# A nanobody on the surface of the protease Prp

The surface this nanobody covers takes in a short loop, a neighbouring strand and a helical face, with hydrophobic side chains scattered among polar and charged ones. It belongs to the ribosomal processing cysteine protease Prp, from Bacillales. All the structures and binding outcomes here come from computation, and none has been measured.

Target sequence: MVTVQVTRDTIGQWIRQVSISGHALYDDYGKDIVCAAVSSVSINILNAIETLLDVSLEMEEGEDSIVARVPDMEEPNRAEHVQLLMETLVYSLNAIAKEYPSFVSVRES

Starting nanobody: EVQLVESGGGVVQPGGSLRLSCVASRITVSDNAMAWYRQTPGNQRDWLATIYSFGYLRYADSVKGRFTVSRDNAKNTVYLQMNSLRPEDTALYYCRDNTNGYWGQGTLVTVSS

Predicted structure:
Amino acid sequence: MVTVQVTRDTIGQWIRQVSISGHALYDDYGKDIVCAAVSSVSINILNAIETLLDVSLEMEEGEDSIVARVPDMEEPNRAEHVQLLMETLVYSLNAIAKEYPSFVSVRES
Amino acid sequence: EVQLVESGGGVVQPGGSLRLSCVASRITVSDNAMAWYRQTPGNQRDWLATIYSFGYLRYADSVKGRFTVSRDNAKNTVYLQMNSLRPEDTALYYCRDNTNGYWGQGTLVTVSS
Repeated sequence: MVTVQVTRDTIGQWIRQVSISGHALYDDYGKDIVCAAVSSVSINILNAIETLLDVSLEMEEGEDSIVARVPDMEEPNRAEHVQLLMETLVYSLNAIAKEYPSFVSVRES
Repeated sequence: EVQLVESGGGVVQPGGSLRLSCVASRITVSDNAMAWYRQTPGNQRDWLATIYSFGYLRYADSVKGRFTVSRDNAKNTVYLQMNSLRPEDTALYYCRDNTNGYWGQGTLVTVSS
């Protein structure tokens, strides 16, 4: 199962961290459309944040995991644009989890 | 000095409706993420709803379907329309500019027969 953990700040409800770990095990390696969908959405949106908004995310990558943290930012407008893309990521991962509930889980903390 | 002034609180029977208003000064509500919170005695403030500058709306599960956040940019005002009110909705309601971290003073809503 792929586990997605979304961490929001306590008061402002801004997304501060998204953690994606595990394997869907929907199909064999190389054929797993669920793993491919999660990876494509996650990698592309995280790269779009860095490339389009010129923001360096705090990234930690393991063999079966990725953790992306949003840094503190001084510009409110850029911070809100980062949040648009982070909300898009979470929205997209929730859509996959809705279609494949036994293989992908999204949790808020 | 940013000021957020809530109004529209009062006493209402269960099943009733209220519309809260939050008038902002020194910020533009359409440029910021504006949110509503509520607090009961002895508890932390609970997030209810956000309207982001880009128009996206988020709601807490406890109020989804009953409460609606909106704004009127010409009046620099954010609203919380509260329908199907229940006794557990009794609280002090706060507006917050979540982009800049400014709180209003709150308006009291009491739901009782």

Numbering runs sequentially along each chain and follows no antibody scheme. The target's loop offers Ile11, Gly12, Gln13 and Trp14, its strand Arg8, and its helical face Pro76, Glu80, Gln83, Leu84 and Glu87. Each step substitutes nanobody residues in the working design, the best so far, and is judged against it.

## CDR2 and CDR3 across the loop and helix

Problem 1. The nanobody's Tyr52, in CDR2, rests on the target's Trp14, while Asn100, in CDR3, only grazes Pro76. Which way does predicted affinity move with Tyr52→Ile/Asn100→Asp?

Solution. Sharply downward, and no reliable complex emerges. Losing the ring beside Trp14 may matter, but the added negative charge could also contribute.

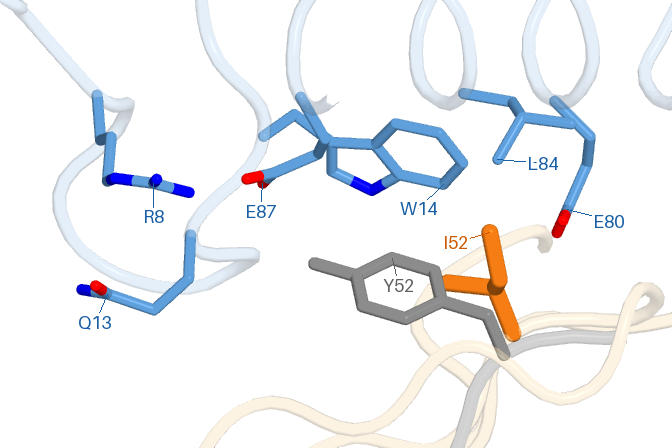
Tyr52→Ile near Trp14 and Glu87, with the old side chain gray, the new one orange and the target's residues blue. The close-ups each come from a single predicted structure, whose polar contacts are dashed; the text goes by what most predictions agree on, which may be fewer bonds.

Problem 2. Tyr52 meets Trp14, and its CDR2 neighbour Tyr56 lies against the target's Glu87. True or false: Tyr52→Trp/Tyr56→Asn leaves modelled binding about the same?

Solution. False; it is far weaker, with no trustworthy placement. One ring grows while the other disappears, so either change could spoil the fit.

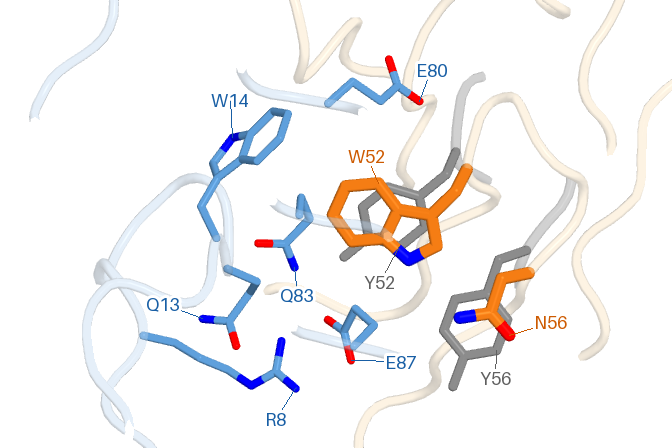
Tyr52→Trp/Tyr56→Asn, shown with the target's Gln13, Trp14 and Glu87.

Problem 3. Phe54, in CDR2, covers the target's Glu80 and Leu84, and Thr99, in CDR3, touches Pro76. Is Phe54→Arg/Thr99→Tyr predicted to be a stronger binder?

Solution. No, much weaker, and its position is uncertain. Arginine might seem suited to a glutamate, but it probably covers leucine poorly. The bulkier residue at 99 is another suspect.

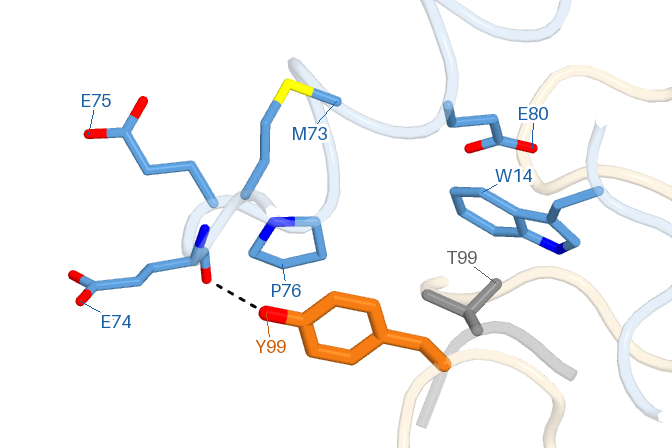
Thr99→Tyr beside the target's Trp14, Pro76 and Glu80.

Problem 4. Suppose we introduce Tyr52→Asn alone, replacing the ring that lies on Trp14. What happens to computed binding?

Solution. It decreases greatly, leaving no convincing complex. Here position 52 alone is responsible, and a small amide presumably cannot replace the tyrosine's broad surface.

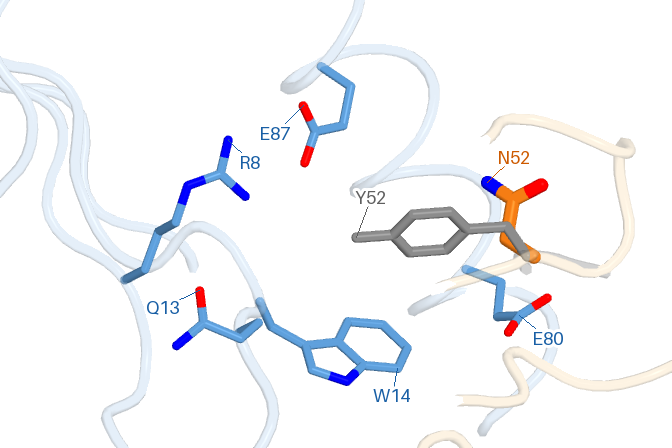
Tyr52→Asn with the target's Arg8, Gln13, Trp14 and Glu87.

Problem 5. Ser53, in CDR2, hydrogen-bonds to the target's Glu80 through both backbone and side chain, and Phe54 covers Glu80 and Leu84. Would Ser53→Thr/Phe54→Lys help or hurt the predicted interaction?

Solution. Hurt, badly, with no dependable pose. A positive charge in place of the ring at 54 again accompanies a loss, though threonine's extra methyl group may play a part.

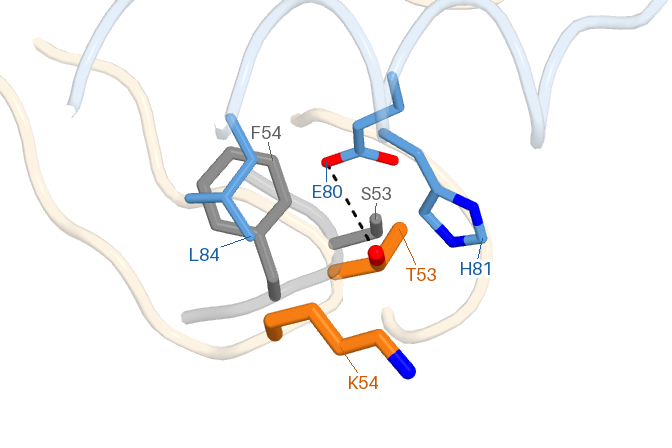
Ser53→Thr/Phe54→Lys beside the target's Glu80, His81 and Leu84.

## Around Ile11 and Trp14

Problem 6. Arg96, in CDR3, lies against Ile11 of the target's loop. In which direction does Arg96→Lys move the expected affinity?

Solution. Steeply downward, and the nanobody cannot be placed with confidence. The charge is preserved, so arginine's length or flat guanidinium group probably matters, either against Ile11 or in supporting CDR3.

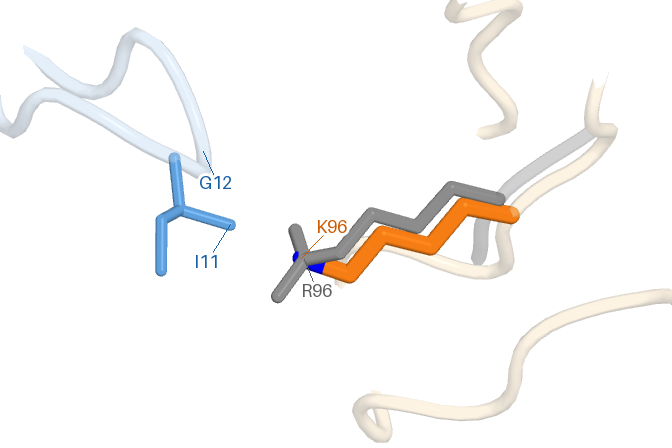
Arg96→Lys beside the target's Ile11 and Gly12.

Problem 7. Ala33, in CDR1, touches the target's Trp14, and Ser53 hydrogen-bonds to Glu80. True or false: Ala33→Phe/Ser53→Asp and the working design are predicted to bind about equally?

Solution. False; the variant is predicted to bind better and becomes the working design. Phe33 reaches across Trp14, Glu80 and Gln83, while Asp53 gives up serine's hydrogen bonds and puts a negative charge near Glu80. The added ring plausibly outweighs that repulsion, but neither substitution is tested alone.

The neighbours shift too. The nanobody's Tyr52 leaves Trp14 to lie against Glu87 and hydrogen-bond to it, Thr99 trades Pro76 for a hydrogen bond to Glu80, and Arg58 gains one to Gln13.

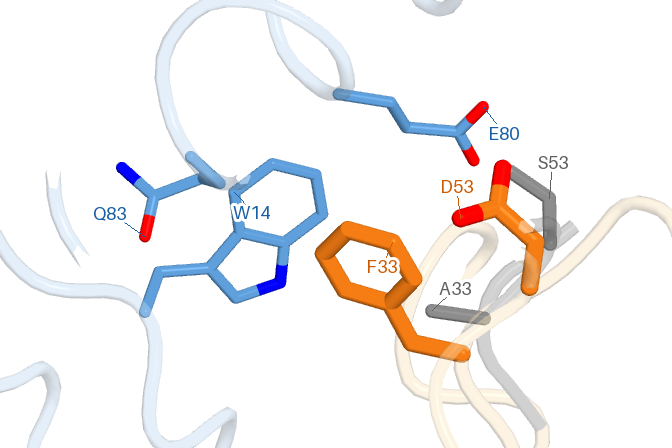
Ala33→Phe/Ser53→Asp with the target's Trp14, Glu80 and Gln83.

## The helical face from Glu80 to Glu87

Problem 8. Tyr52 now rests on Glu87 and hydrogen-bonds to it. Does Tyr52→Asp make a stronger binder in the model?

Solution. No, a far weaker one, without a credible pose. Aspartate is short, lacks the ring and cannot normally donate a hydrogen bond, all likely drawbacks opposite a glutamate.

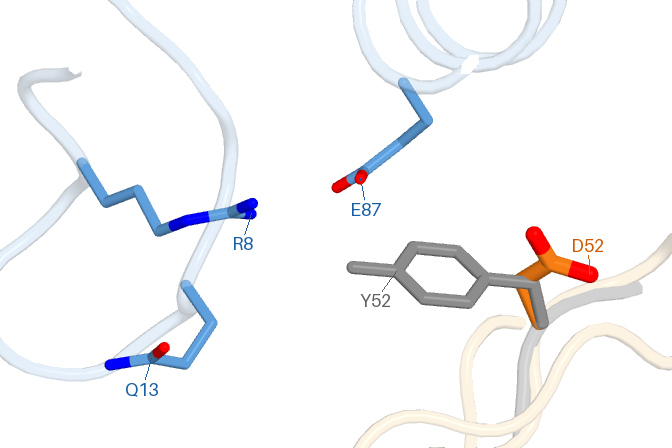
Tyr52→Asp laid onto the earlier design's pose, with the target's Arg8, Gln13 and Glu87.

Problem 9. Phe33 spans Trp14, Glu80 and Gln83, and Thr99 hydrogen-bonds to Glu80. If we introduce Phe33→Ile/Thr99→Val, what becomes of predicted binding?

Solution. It falls a long way, and no firm arrangement is found. Valine keeps threonine's shape without its hydroxyl, and isoleucine lacks phenylalanine's flat face. Either loss could be responsible.

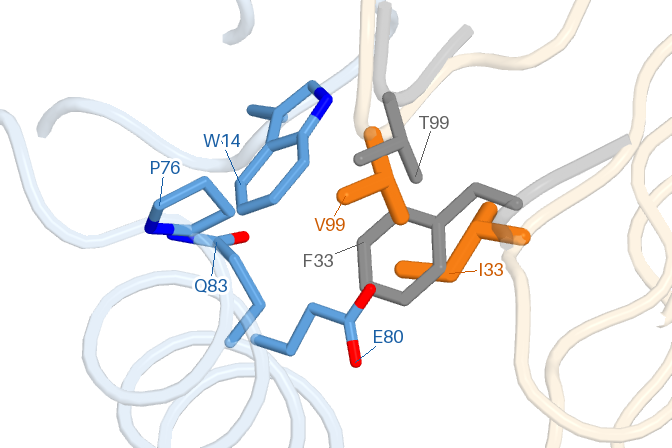
Phe33→Ile/Thr99→Val near the target's Trp14, Pro76, Glu80 and Gln83.

Problem 10. In the working design, Phe54 contacts only the target's Leu84. Would Phe54→Trp help or hurt the modelled interaction?

Solution. Help, and the substitution is carried forward. Trp54 keeps Leu84 and extends over Gln83 and Glu87. The larger ring probably covers more of the helix, including the nonpolar stems of those polar side chains. That reading also fits the poor results of the pairs containing arginine or lysine here.

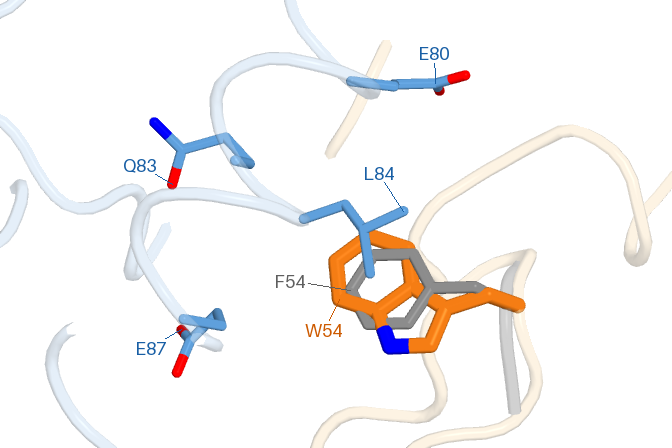
Phe54→Trp beside the target's Glu80, Gln83, Leu84 and Glu87.

## Where the loop meets the helix

Problem 11. Phe33 bridges Trp14 and the helix. Asn98, in CDR3, sits against Gly12 and hydrogen-bonds to its backbone, while its own backbone bonds to Trp14. Where does computed affinity go with Phe33→Ser/Asn98→Glu?

Solution. Far downward. Ser33 hydrogen-bonds to Glu80 but loses the ring's packing, and Glu98 touches Gly12 and Trp14 without asparagine's hydrogen bonds. The framework's Tyr37 also switches its backbone partner from Ile11 to Gly12. The new bond to Glu80 apparently cannot repay these combined losses.

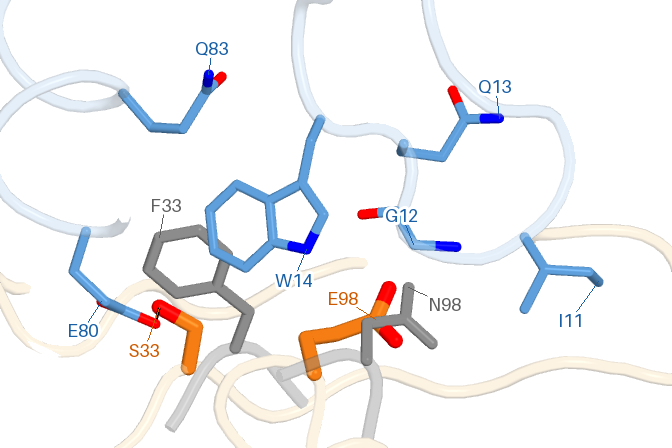
Phe33→Ser/Asn98→Glu with the target's Ile11, Gly12, Trp14, Glu80 and Gln83.

Problem 12. Phe33 contacts Trp14, Glu80 and Gln83. Arg58, in CDR2, hydrogen-bonds to Gln13 and lies against the target's Arg8 despite their like charges. True or false: Phe33→Tyr/Arg58→Tyr has about the same predicted affinity as the working design?

Solution. False; it is much lower, and the binding geometry is unresolved. Any relief from repulsion may be outweighed by losing arginine's bond to Gln13, or by crowding from the new hydroxyl at 33.

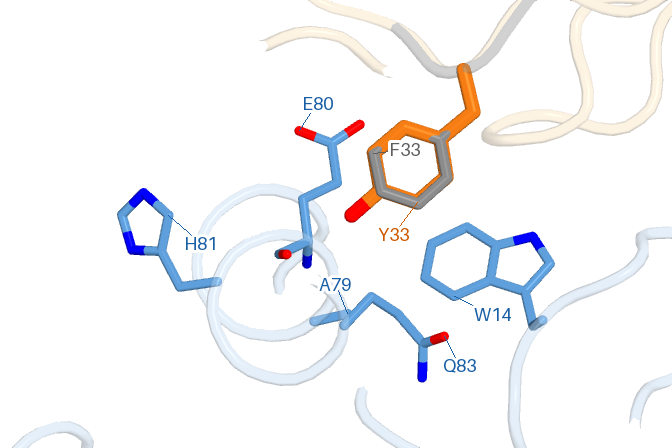
Phe33→Tyr laid onto the earlier design's pose, with the target's Trp14, Ala79, Glu80 and Gln83.

Problem 13. Tyr52 still offers its ring and a hydrogen bond to Glu87. Is Tyr52→Pro expected to bind more strongly?

Solution. No, far more weakly, with no reliable docking. Proline supplies neither feature, and its constrained backbone may also distort CDR2.

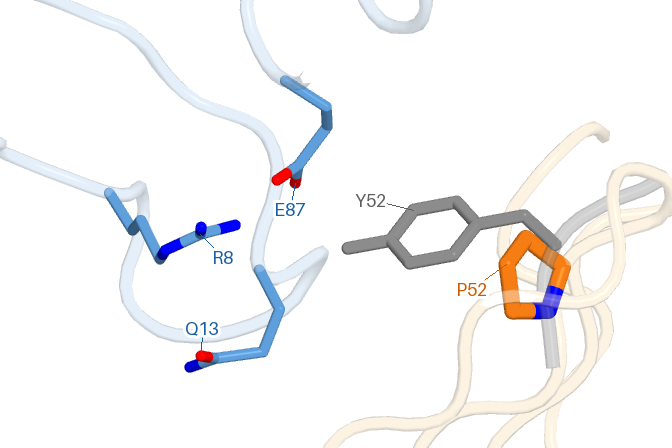
Tyr52→Pro with the target's Arg8, Gln13 and Glu87.

Problem 14. Phe33 lies between Trp14 and the helix, and Trp54 covers Gln83, Leu84 and Glu87. Say we introduce Phe33→Ile/Trp54→Phe: what happens to modelled binding?

Solution. It drops heavily, and no settled complex appears. This variant differs from the design of step 7 only by Ile33, which points to isoleucine as a poor fit, probably because its branched shape cannot stand in for the ring.

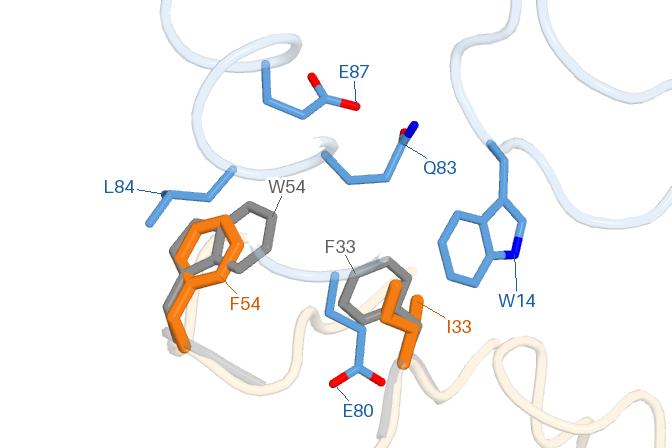
Phe33→Ile/Trp54→Phe laid onto the earlier design's pose, with the target's Trp14, Glu80, Gln83, Leu84 and Glu87.

Problem 15. Phe33 meets Trp14, Glu80 and Gln83, while Tyr52 bonds to Glu87. Would Phe33→Tyr/Tyr52→Phe, which moves a hydroxyl from one ring to the other, help or hurt predicted binding?

Solution. Hurt, severely, leaving the pose in doubt. Phe52 cannot make tyrosine's side-chain hydrogen bond, and Tyr33 may be too long for its site. The pair does not reveal which matters more.

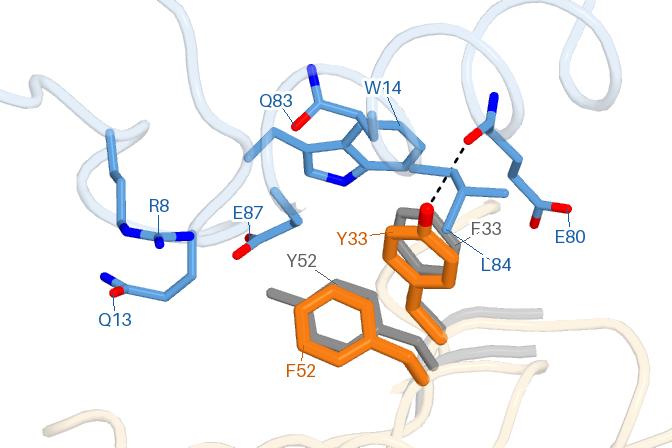
Phe33→Tyr/Tyr52→Phe with the target's Trp14, Glu80, Gln83 and Glu87.

Problem 16. Asn98 nestles against Gly12 and hydrogen-bonds to both Gly12 and Trp14. Which direction does predicted affinity take with Asn98→Gln?

Solution. Downward, though less steeply than in the other losses. Gln98 keeps the hydrogen bonds but no longer fits closely against Gly12. Elsewhere, Trp54 loses Gln83 and Arg96 loses Ile11, while Tyr37 gains packing on Ile11. The extra methylene seems to nudge the interface out of register.

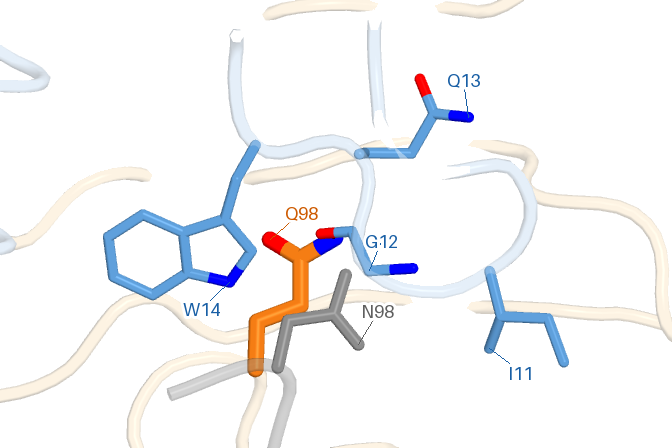
Asn98→Gln beside the target's Ile11, Gly12, Gln13 and Trp14.

## The whole interface

The best design overall is that of step 10, carrying Ala33→Phe/Ser53→Asp/Phe54→Trp. It is predicted to bind better than the starting nanobody, and its modelled interface is moderately confident.

Final nanobody: EVQLVESGGGVVQPGGSLRLSCVASRITVSDNFMAWYRQTPGNQRDWLATIYDWGYLRYADSVKGRFTVSRDNAKNTVYLQMNSLRPEDTALYYCRDNTNGYWGQGTLVTVSS

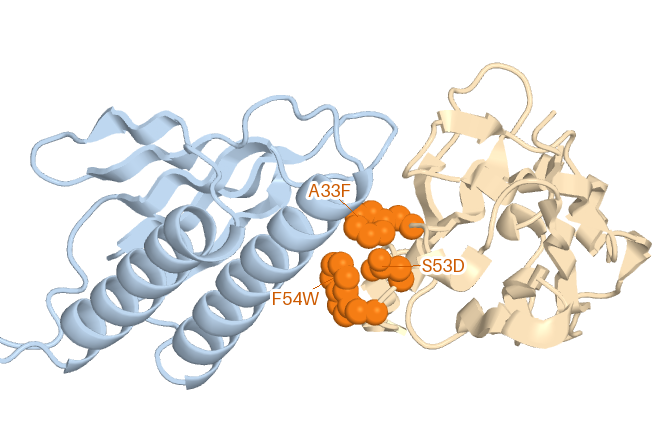
The whole final complex, with the target pale blue, the nanobody pale orange and the side chains that differ from the start as orange spheres.

Along the target's helix, the predictions favor particular aromatic side chains: phenylalanine at nanobody position 33 to bridge Trp14, Glu80 and Gln83, tryptophan at 54 to cover Leu84 and its neighbours, and tyrosine at 52 to bond to Glu87. Thr99 adds a hydrogen bond to Glu80. Asp53 is tolerated near that glutamate, with no evidence that it helps.

Along the target's loop, they favor arginine at 96 against Ile11 and the short amide of asparagine at 98 against Gly12. The framework's Tyr37 and Trp47, never varied here, meet Ile11 and Gln13, and Arg58 also bonds to Gln13.

The predictions argue against replacing Tyr52, against isoleucine at 33, and against even the conservative swaps to lysine at 96 and glutamine at 98. Positive charges at 54, and serine or tyrosine at 33, also look unpromising, although they appear only in pairs. Despite the target's exposed glutamates, the modelled interface seems to reward well-fitted rings and precisely placed hydrogen bonds more than added charge.